Substitutions in a minibinder directed at a Bacillales SCP2 domain-containing protein

The target was an SCP2 domain-containing protein from Bacillales.

Target sequence: MNHELFSVEWVEQVEKEMKKGPSLERKNSVEPNYWNWIENCKKNLNIKLALVMKNDDGQNDRYAYFNIKEGEVVNGYIGTFEERGSADVVLSGTKADWIEVIEGPRNLTQNMMYRKIKLAQGNIHFFFRNIYYFVELLRCGLRVPIQEKLTSS

Starting minibinder sequence: GDDDDFVEFDLEDLFDLLDFVIDRSSEDIASLVFAVLFQMFQYAFYNDSSSSPDEFRISRESFEKLLDLLDKAESGDFTDEEVEEIIDDIP

Predicted structure:
């Protein structure tokens, strides 16, 4: 069942995957100290995260918001541009950029290295202090079936 | 030896560097550089390095590549291909 990227149906599936967390295969692929570091991040992580899909023509950017308490996703929803002031972290990219995050081989950090995904709002020290939490949250959460592909599917 | 081939950071070092890059360039450039840096550190966690939650290490070669990126970022004259050349061994 494939949903339009940044639709209500999409964000609901993303929320479910974020609540499940990383797969056992993913957890086993990295040394335990990495996961211990992430668990320590979660203990005091009470934030609203926003993901922004920028439209190339400058119209109708889409915002997905996630409320996080003690590192656990409480809920996700599609919200408005005006709500961005309440988000602690805003990550932005184009539709193609988000498809690359979802379908491609690169993680969040790599997509930031190539200037695809950007920290549009948020305290930069806070963001990088918790970077691997965000990396793994998006890795597990955004891997949901979508209608769009990087190339013809 | 092999120990001389690495550079180590604690979190205080990293945030001092972050503030330096922000002052020198911008938050956008600092985000780019630090994304590169933390991707390099992520490899340490993949390979059972001596890295811990409060201590990060990268090869001296990788650190020199980071310094080159900082120089290019300051000039504003670099491309995605040049970024790839600096970090092409990162998955």
């Amino acid at each position: 069942m494939n949903h339009e990227l940044f639709s209500v149906e999409w964000v609901e599936q993303v929320e479910k995957e974020m609540k499940k967390g990383p797969s056992l295969e993913r957890k086993n692929s990295v040394e335990p100290n990495y996961w211990n570091w992430i668990e320590n991040c979660k203990k005091n992580l009470n934030i609203k995260l926003a993901l922004v899909m920028k439209n190339d023509d400058g119209q109708n950017d889409r915002y997905a918001y996630f409320n996080i308490k003690e590192g656990e996703v409480v809920n996700g929803y599609i919200g408005t541009f005006e709500e961005r002031g309440s988000a602690d972290v805003v990550l932005s990219g184009t539709k193609a950029d988000w498809i690359e995050v979802i379908e491609g081989p690169r993680n969040l950090t790599q997509n930031m290295m190539y200037r695809k995904i950007k920290l549009a709002q948020g305290n930069i020290h806070f963001f990088f202090r918790n970077i691997y939490y965000f990396v793994e949250l998006l890795r597990c959460g955004l891997r949901v079936p979508i209608q769009e592909k990087l190339t013809s599917s | 030896g092999d120990d001389d081939d690495f550079v180590e950071f604690d979190l205080e070092d990293l945030f001092d560097l972050l503030d330096f890059v922000i002052d020198r360039s911008s938050e956008d450039i600092a985000s780019l550089v630090f994304a590169v840096l933390f991707q390099m550190f992520q490899y340490a966690f993949y390979n059972d390095s001596s890295s811990s939650p409060d201590e990060f290490r990268i090869s001296r070669e990788s650190f020199e590549k980071l310094l080159d990126l900082l120089d290019k970022a300051e000039s504003g004259d670099f491309t995605d291909e040049e970024v790839e050349e600096i970090i092409d061994d990162i998955p």

All structures and outcomes described here were computed, and none was measured by experiment.

The first step made Ala35Ser, Phe38Ile and Gln39Asn in the binder's second helix. Ala35 had rested on target Met112 and Met113, Phe38 on target Phe128, Ile131 and Tyr132, and Gln39 had hydrogen-bonded to target Asn107. Relative to the starting sequence, which remained the working design, the predicted outcome was a large loss in binding. No reliable complex emerged, though the changes may have loosened the helix's fit against a largely nonpolar surface.

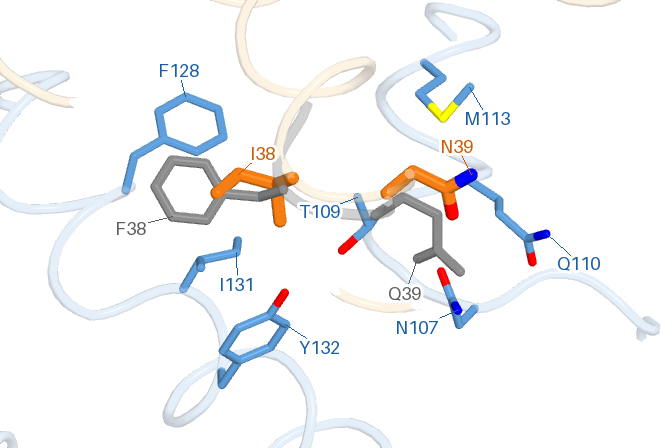
Phe38Ile and Gln39Asn near target Asn107, Met113, Phe128 and Tyr132, with old side chains gray, new ones orange and target residues blue. Here and below, any dashes link polar atoms that lie close in one sampled model; the text goes by what most predictions agree on, which may be fewer bonds.

The second step paired Phe15Arg in the first helix with Tyr46Phe in the second. Phe15 had lain against target His125 and Arg129, while Tyr46 had hydrogen-bonded to target Arg26 and touched Val30. The variant was predicted to bind far less strongly and was discarded. Its placement was uncertain, but Arg15 may have been repelled by target Arg129, and Phe46 lacked a hydrogen-bonding hydroxyl.

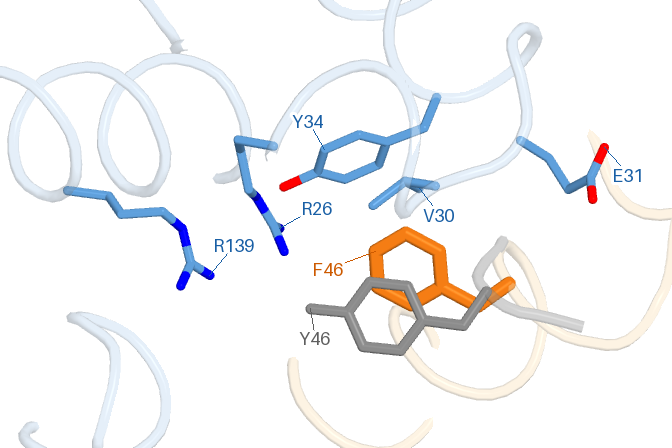
Tyr46Phe, overlaid on the earlier pose, near target Arg26, Val30 and Tyr34.

Val36Leu, Gln39Phe and Tyr46Phe followed, all in the second helix. Val36 and Gln39 had both contacted target Met113, and Gln39 and Tyr46 had hydrogen-bonded to target Asn107 and Arg26, respectively. In the model, these substitutions made the binder much less sticky, and they were dropped. No dependable structure resulted; removing polar groups while adding bulk was a plausible cause.

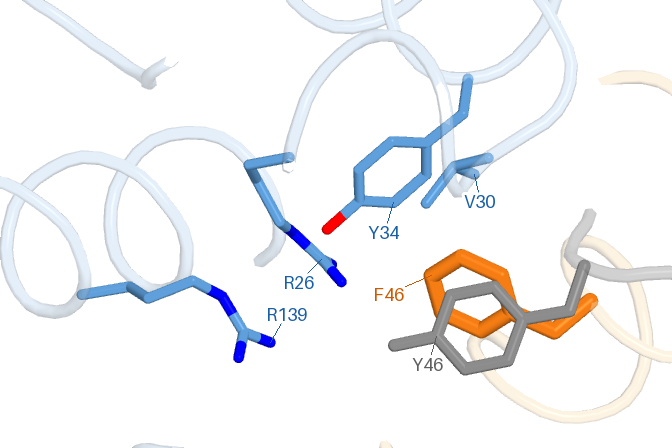
Tyr46Phe on the earlier pose, beside target Arg26, Val30, Tyr34 and Arg139.

The fourth step combined Phe45Glu in the second helix with Glu84Leu in the fourth. Phe45 had packed against target Asn33, Tyr34 and Tyr132, and Glu84 against target Tyr114. The computed result was a heavy loss, leaving the working design unchanged. The new contacts could not be established, but a carboxylate probably made a poor replacement for a ring among tyrosines.

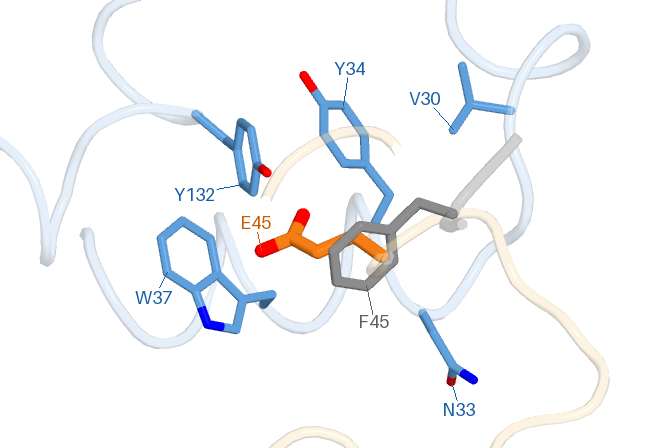
Phe45Glu, superimposed on the earlier pose, with target Asn33, Tyr34 and Tyr132.

Next came Asp48Ser and Phe78Tyr in binder loops and Phe56Lys in the second strand. Asp48 and Phe56 had only grazed target Glu31 and Trp37, respectively, whereas Phe78 had leaned on target Arg115. This variant was expected to bind much more weakly and was set aside. Without a trustworthy model of the complex, the cause remained unclear.

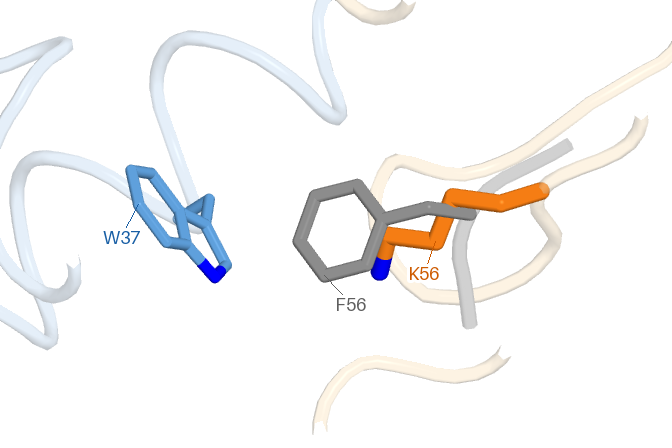
Phe56Lys beside target Trp37.

The sixth step made the loop substitutions Asp48Tyr and Pro91Asn. Asp48 had brushed target Glu31, and the binder's terminal Pro91 had made no lasting contact. Against the working design, the prediction was a large loss, and neither was kept. The binder found no convincing position, and the sparse original contacts did not explain why.

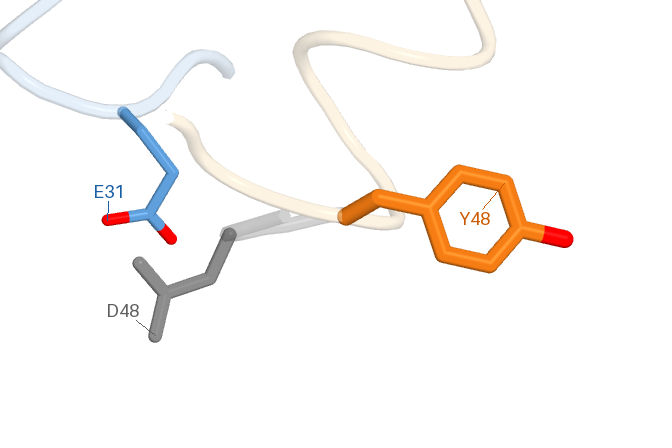
Asp48Tyr, laid onto the earlier pose, beside target Glu31.

Ala30Glu in the second helix was then tested with Asp80Gln in the fourth. Ala30 had lightly touched target Ile124, and Asp80 had formed a salt bridge with target Arg115. The variant was predicted to bind far less tightly and was rejected. Its geometry was unresolved, but neutral glutamine could not preserve the salt bridge, and glutamate may have been unwelcome beside isoleucine.

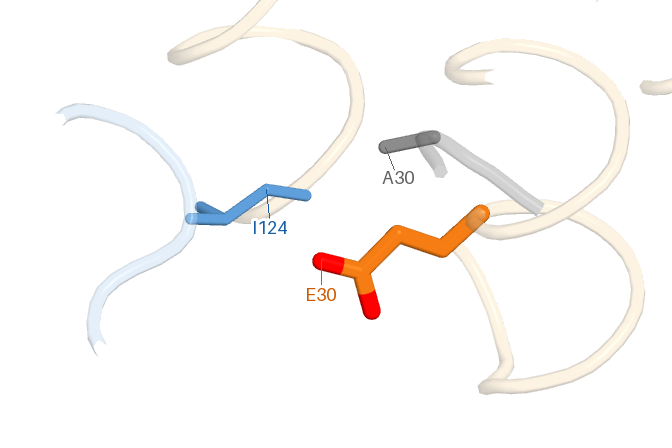
Ala30Glu, placed on the earlier pose, next to target Ile124.

The eighth step introduced Gln42Glu and Phe45Asn in the second helix and Pro91His at the terminus. Gln42 had hydrogen-bonded to target Tyr34 and Asn107, Phe45 had lain against target Tyr34 and Tyr132, and Pro91 had no steady partner. The set made the modelled binder far less adhesive and was abandoned. No clear binding mode appeared, perhaps because the helix had become too polar opposite the target's tyrosines.

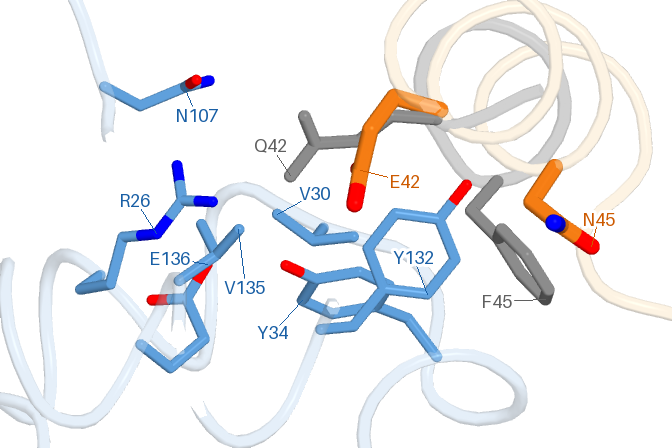
Gln42Glu and Phe45Asn, overlaid on the earlier pose, near target Tyr34, Asn107 and Tyr132.

Val36Ala and Gln39Leu in the second helix were next joined by Glu84Lys in the fourth. The original residues had engaged target Met113, Asn107 and Tyr114, respectively. The computed outcome was a steep loss, so the working design stood. The complex could not be modelled reliably, although reduced packing at binder position 36 and the removal of the amide at 39 may have contributed.

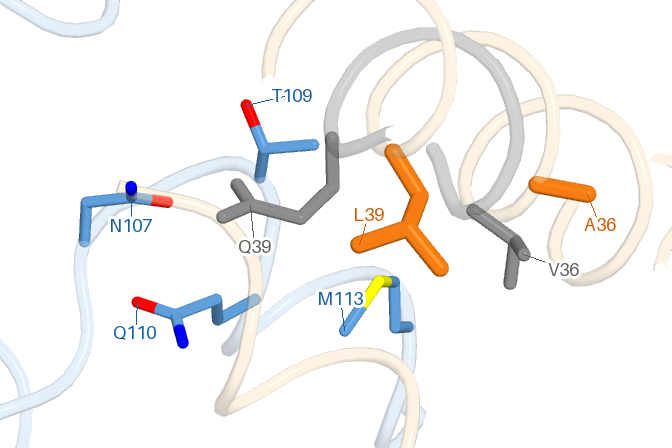
Gln39Leu and Val36Ala on the earlier pose, with target Asn107, Thr109, Gln110 and Met113.

The tenth step made Phe38Leu and Phe45Tyr in the second helix. Both rings had contacted target Tyr132, with Phe38 also reaching target Phe128 and Phe45 target Tyr34. Much weaker binding was predicted, and the pair was not retained. That such conservative changes left no credible pose suggested a strict requirement for shape at one or both sites.

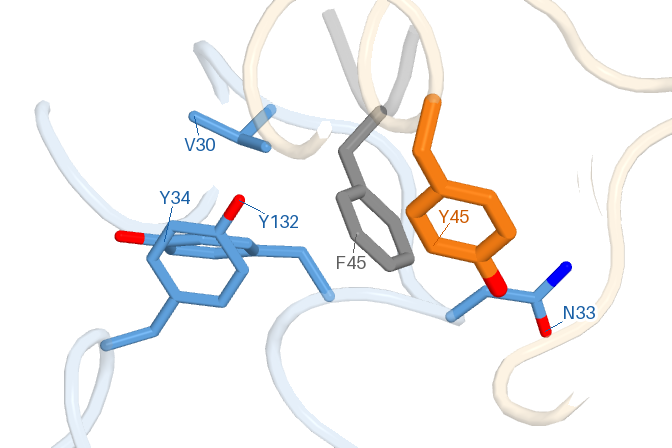
Phe45Tyr, superimposed on the earlier pose, among target Val30, Asn33, Tyr34 and Tyr132.

Phe15Trp and Ala30Val then enlarged side chains in the first and second helices. Phe15 had rested on target His125 and Arg129, and Ala30 had just reached target Ile124. By computation, they left the binder much less sticky and were discarded. Crowding was a possible reason, but the predicted arrangement was too uncertain to confirm it.

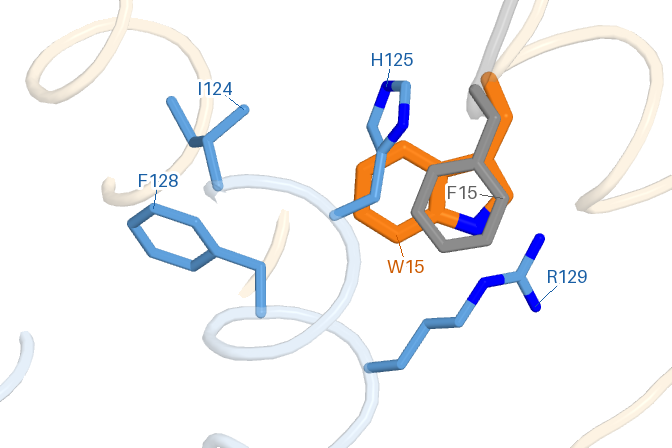
Phe15Trp near target Ile124, His125, Phe128 and Arg129.

The twelfth step combined Phe38Met and Tyr46His in the second helix. Phe38 had packed against target Phe128, Ile131 and Tyr132, while Tyr46 had engaged target Arg26 and Val30. The predicted outcome was a large loss, and the working design was retained. Met38 stayed on target Ile131 and Tyr132 but missed Phe128, and His46 exchanged its predecessor's partners for a hydrogen bond to the backbone of target Ser29. Losing either the aromatic packing or the link to target Arg26 could have been responsible.

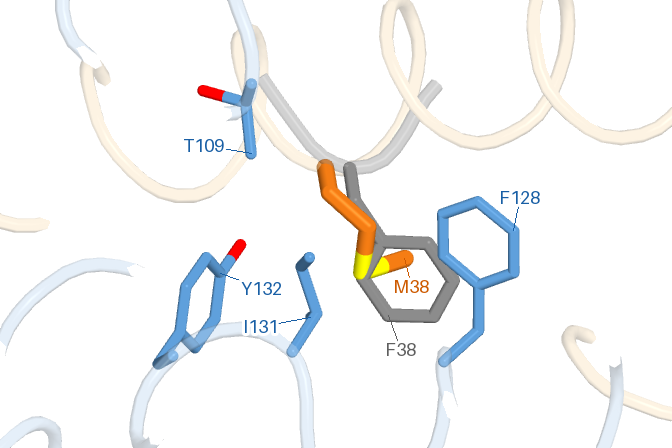
Phe38Met with target Thr109, Phe128, Ile131 and Tyr132.

Ala35Leu and Phe38Arg followed in the same helix, where Ala35 had faced target Met112 and Met113 and Phe38 the patch around target Ile131. The variant was expected to bind far less strongly and was dropped. It could not be positioned with confidence, possibly because it forced extra bulk and a charge against a hydrophobic surface.

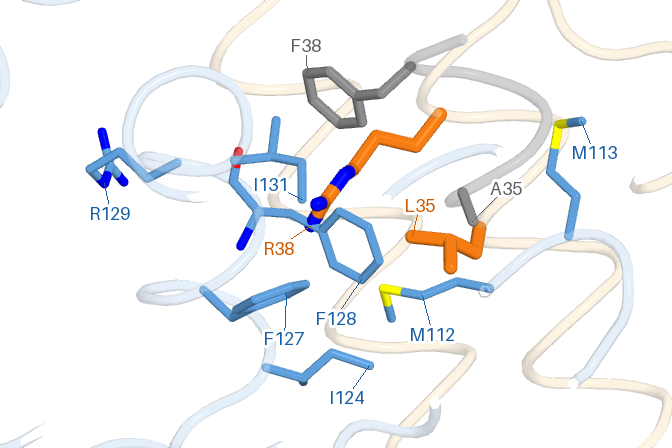
Phe38Arg and Ala35Leu, laid onto the earlier pose, near target Met112, Met113, Phe128 and Ile131.

The fourteenth step paired Leu11Gln in the first helix with Tyr46Glu in the second. Leu11 had skimmed target Arg129, and Tyr46 had hydrogen-bonded to target Arg26 while touching Val30. In the prediction, the pair made the binder stickier, and both entered the working design. Glu46 formed a salt bridge with target Arg26 and stayed against Val30. Gln11 only brushed target Trp37 and Arg129, and binder Phe45 lost its packing against target Asn33. The new charge pair was the likeliest source of the gain, although neither substitution was tested alone.

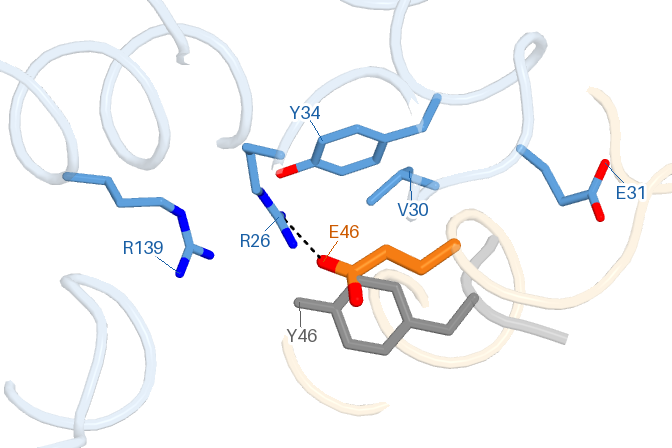
Tyr46Glu near target Arg26, Val30, Tyr34 and Arg139.

Phe34Ser and Gln42Leu in the second helix were then made with Asp54Gly in a loop. Phe34 had contacted target Phe128, Gln42 had hydrogen-bonded to target Tyr34 and Asn107, and Asp54 had no stable partner. Compared with the updated working design, the computed outcome was a gain, and all three were carried forward.

Ser34 still touched target Phe128, Leu42 packed against target Tyr34 and Tyr132 without the amide's hydrogen bonds, and the Gly54 backbone bonded to target Asn33. Binder Gln11, Leu14 and Phe15 gained packing against target Trp37, while binder Leu18 left target Ile124 and His125. Leucine may have suited the tyrosine rings, glycine may have freed the loop, and the smaller serine may have let the first helix resettle, but these effects could not be separated.

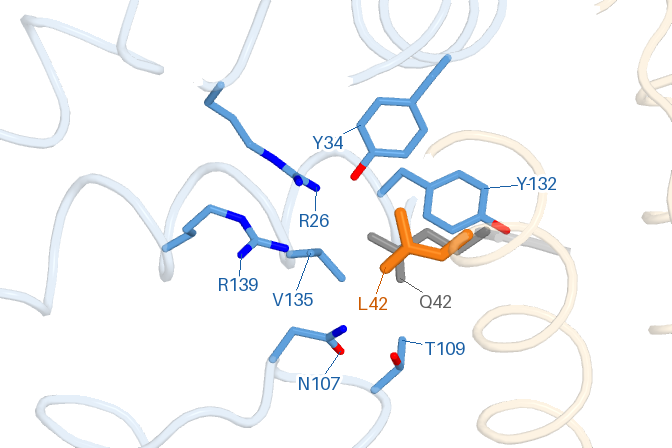
Gln42Leu among target Tyr34, Asn107, Tyr132 and Val135.

The sixteenth step made Asp19Ser in the first helix and Ser49Lys in a loop. Asp19 had by then been hydrogen-bonded to target His125 and salt-bridged to target Arg129, whereas Ser49 had made no persistent contact. The variant was predicted to bind more strongly and became the working design. Lys49 lay against target Glu31, Ser19 scarcely reached target His125, and binder Glu46 lost a salt bridge it had acquired with target Arg139. These contacts did not readily explain the gain, though a positive charge near target Glu31 may have helped this very acidic binder.

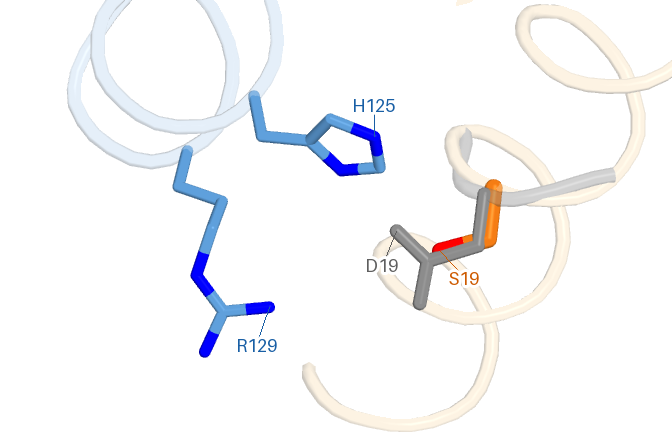
Asp19Ser beside target His125 and Arg129.

Asp10Thr in a loop was next combined with Ala35Leu in the second helix. Asp10 had no regular partner, while Ala35 had nestled against target Met112, Met113 and Phe128. The pair rendered the modelled binder far less sticky and was rejected. Neither new residue held a steady contact, binder Leu32 and Val36 parted from target Met113, and binder Gln39 lost a hydrogen bond to target Thr109. The larger leucine probably pushed this stretch of helix away.

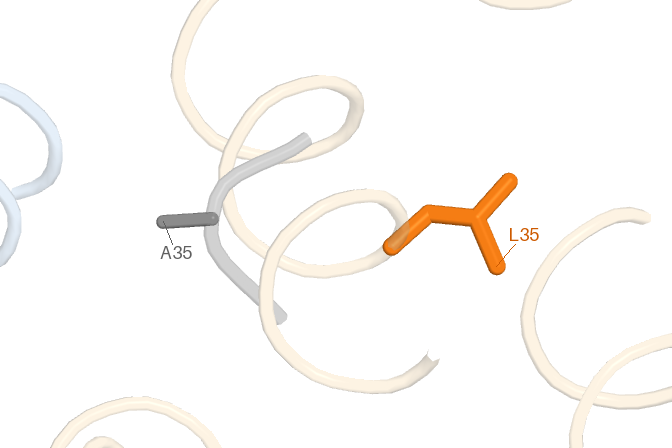
Ala35Leu with the old binder laid onto the new pose and no target residue close enough to be drawn.

The eighteenth step paired Ala35Leu with Phe38Thr in the second helix. Ala35 had sat against target Met112, Met113 and Phe128, and Phe38 against target Trp37, Phe128, Ile131 and Tyr132. The predicted outcome was a loss, and neither was adopted. Leu35 kept the alanine's partners and added target Thr109, but Thr38 missed target Trp37 and Phe128. Binder Leu32 and Val36 again left target Met113, and the backbone of binder Leu42 lost its bond to target Tyr132. New links from binder Asp23 to target His125 and binder Glu46 to target Arg139 apparently did not compensate. Threonine may have made room for leucine, which would explain the milder loss than in the preceding step.

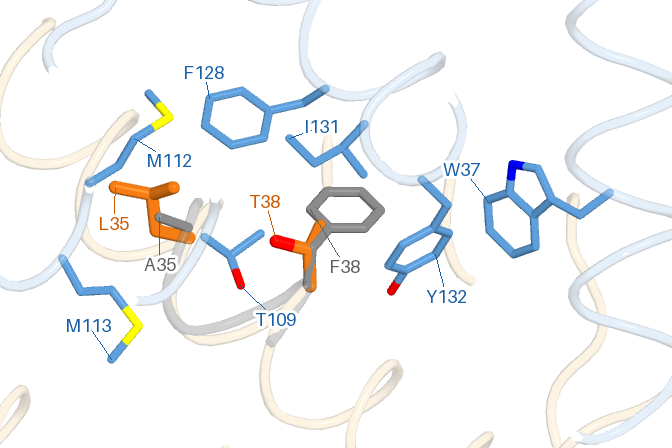
Phe38Thr and Ala35Leu near target Trp37, Met112, Met113, Phe128 and Tyr132.

The best design was therefore that of the sixteenth step, which carried Leu11Gln, Asp19Ser, Phe34Ser, Gln42Leu, Tyr46Glu, Ser49Lys and Asp54Gly. It had a confidently modelled interface and was predicted to bind far better than the starting design.

Final sequence: GDDDDFVEFDQEDLFDLLSFVIDRSSEDIASLVSAVLFQMFLYAFENDKSSSPGEFRISRESFEKLLDLLDKAESGDFTDEEVEEIIDDIP

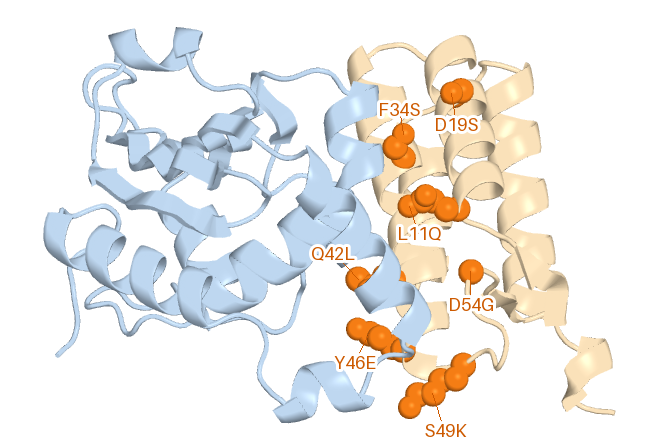
The whole final complex, with the target pale blue, the binder pale orange and side chains that differ from the start as orange spheres.

Overall, the predictions favored an interface carried by the binder's second helix. They favored a small alanine at position 35 against target Met112 and Met113, flanked by nonpolar Leu32 and Val36, and a glutamine at 39 to hydrogen-bond with target Asn107 and Thr109. Phenylalanines at 38 and 45, with leucine at 42, suited the aromatic surface formed by target Tyr34, Trp37, Phe128 and Tyr132. Around this core, the preferred design placed acidic residues at 46 and 80 opposite target Arg26 and Arg115, lysine at 49 beside target Glu31, phenylalanine at 15 against target Trp37, and glycine at 54 with its backbone toward target Asn33.

The predictions disfavored variants that enlarged binder position 35, replaced the phenylalanine at 15, 38 or 45, altered Gln39 or neutralized Asp80. Because every step changed several residues together, these preferences remained inferences about the individual positions.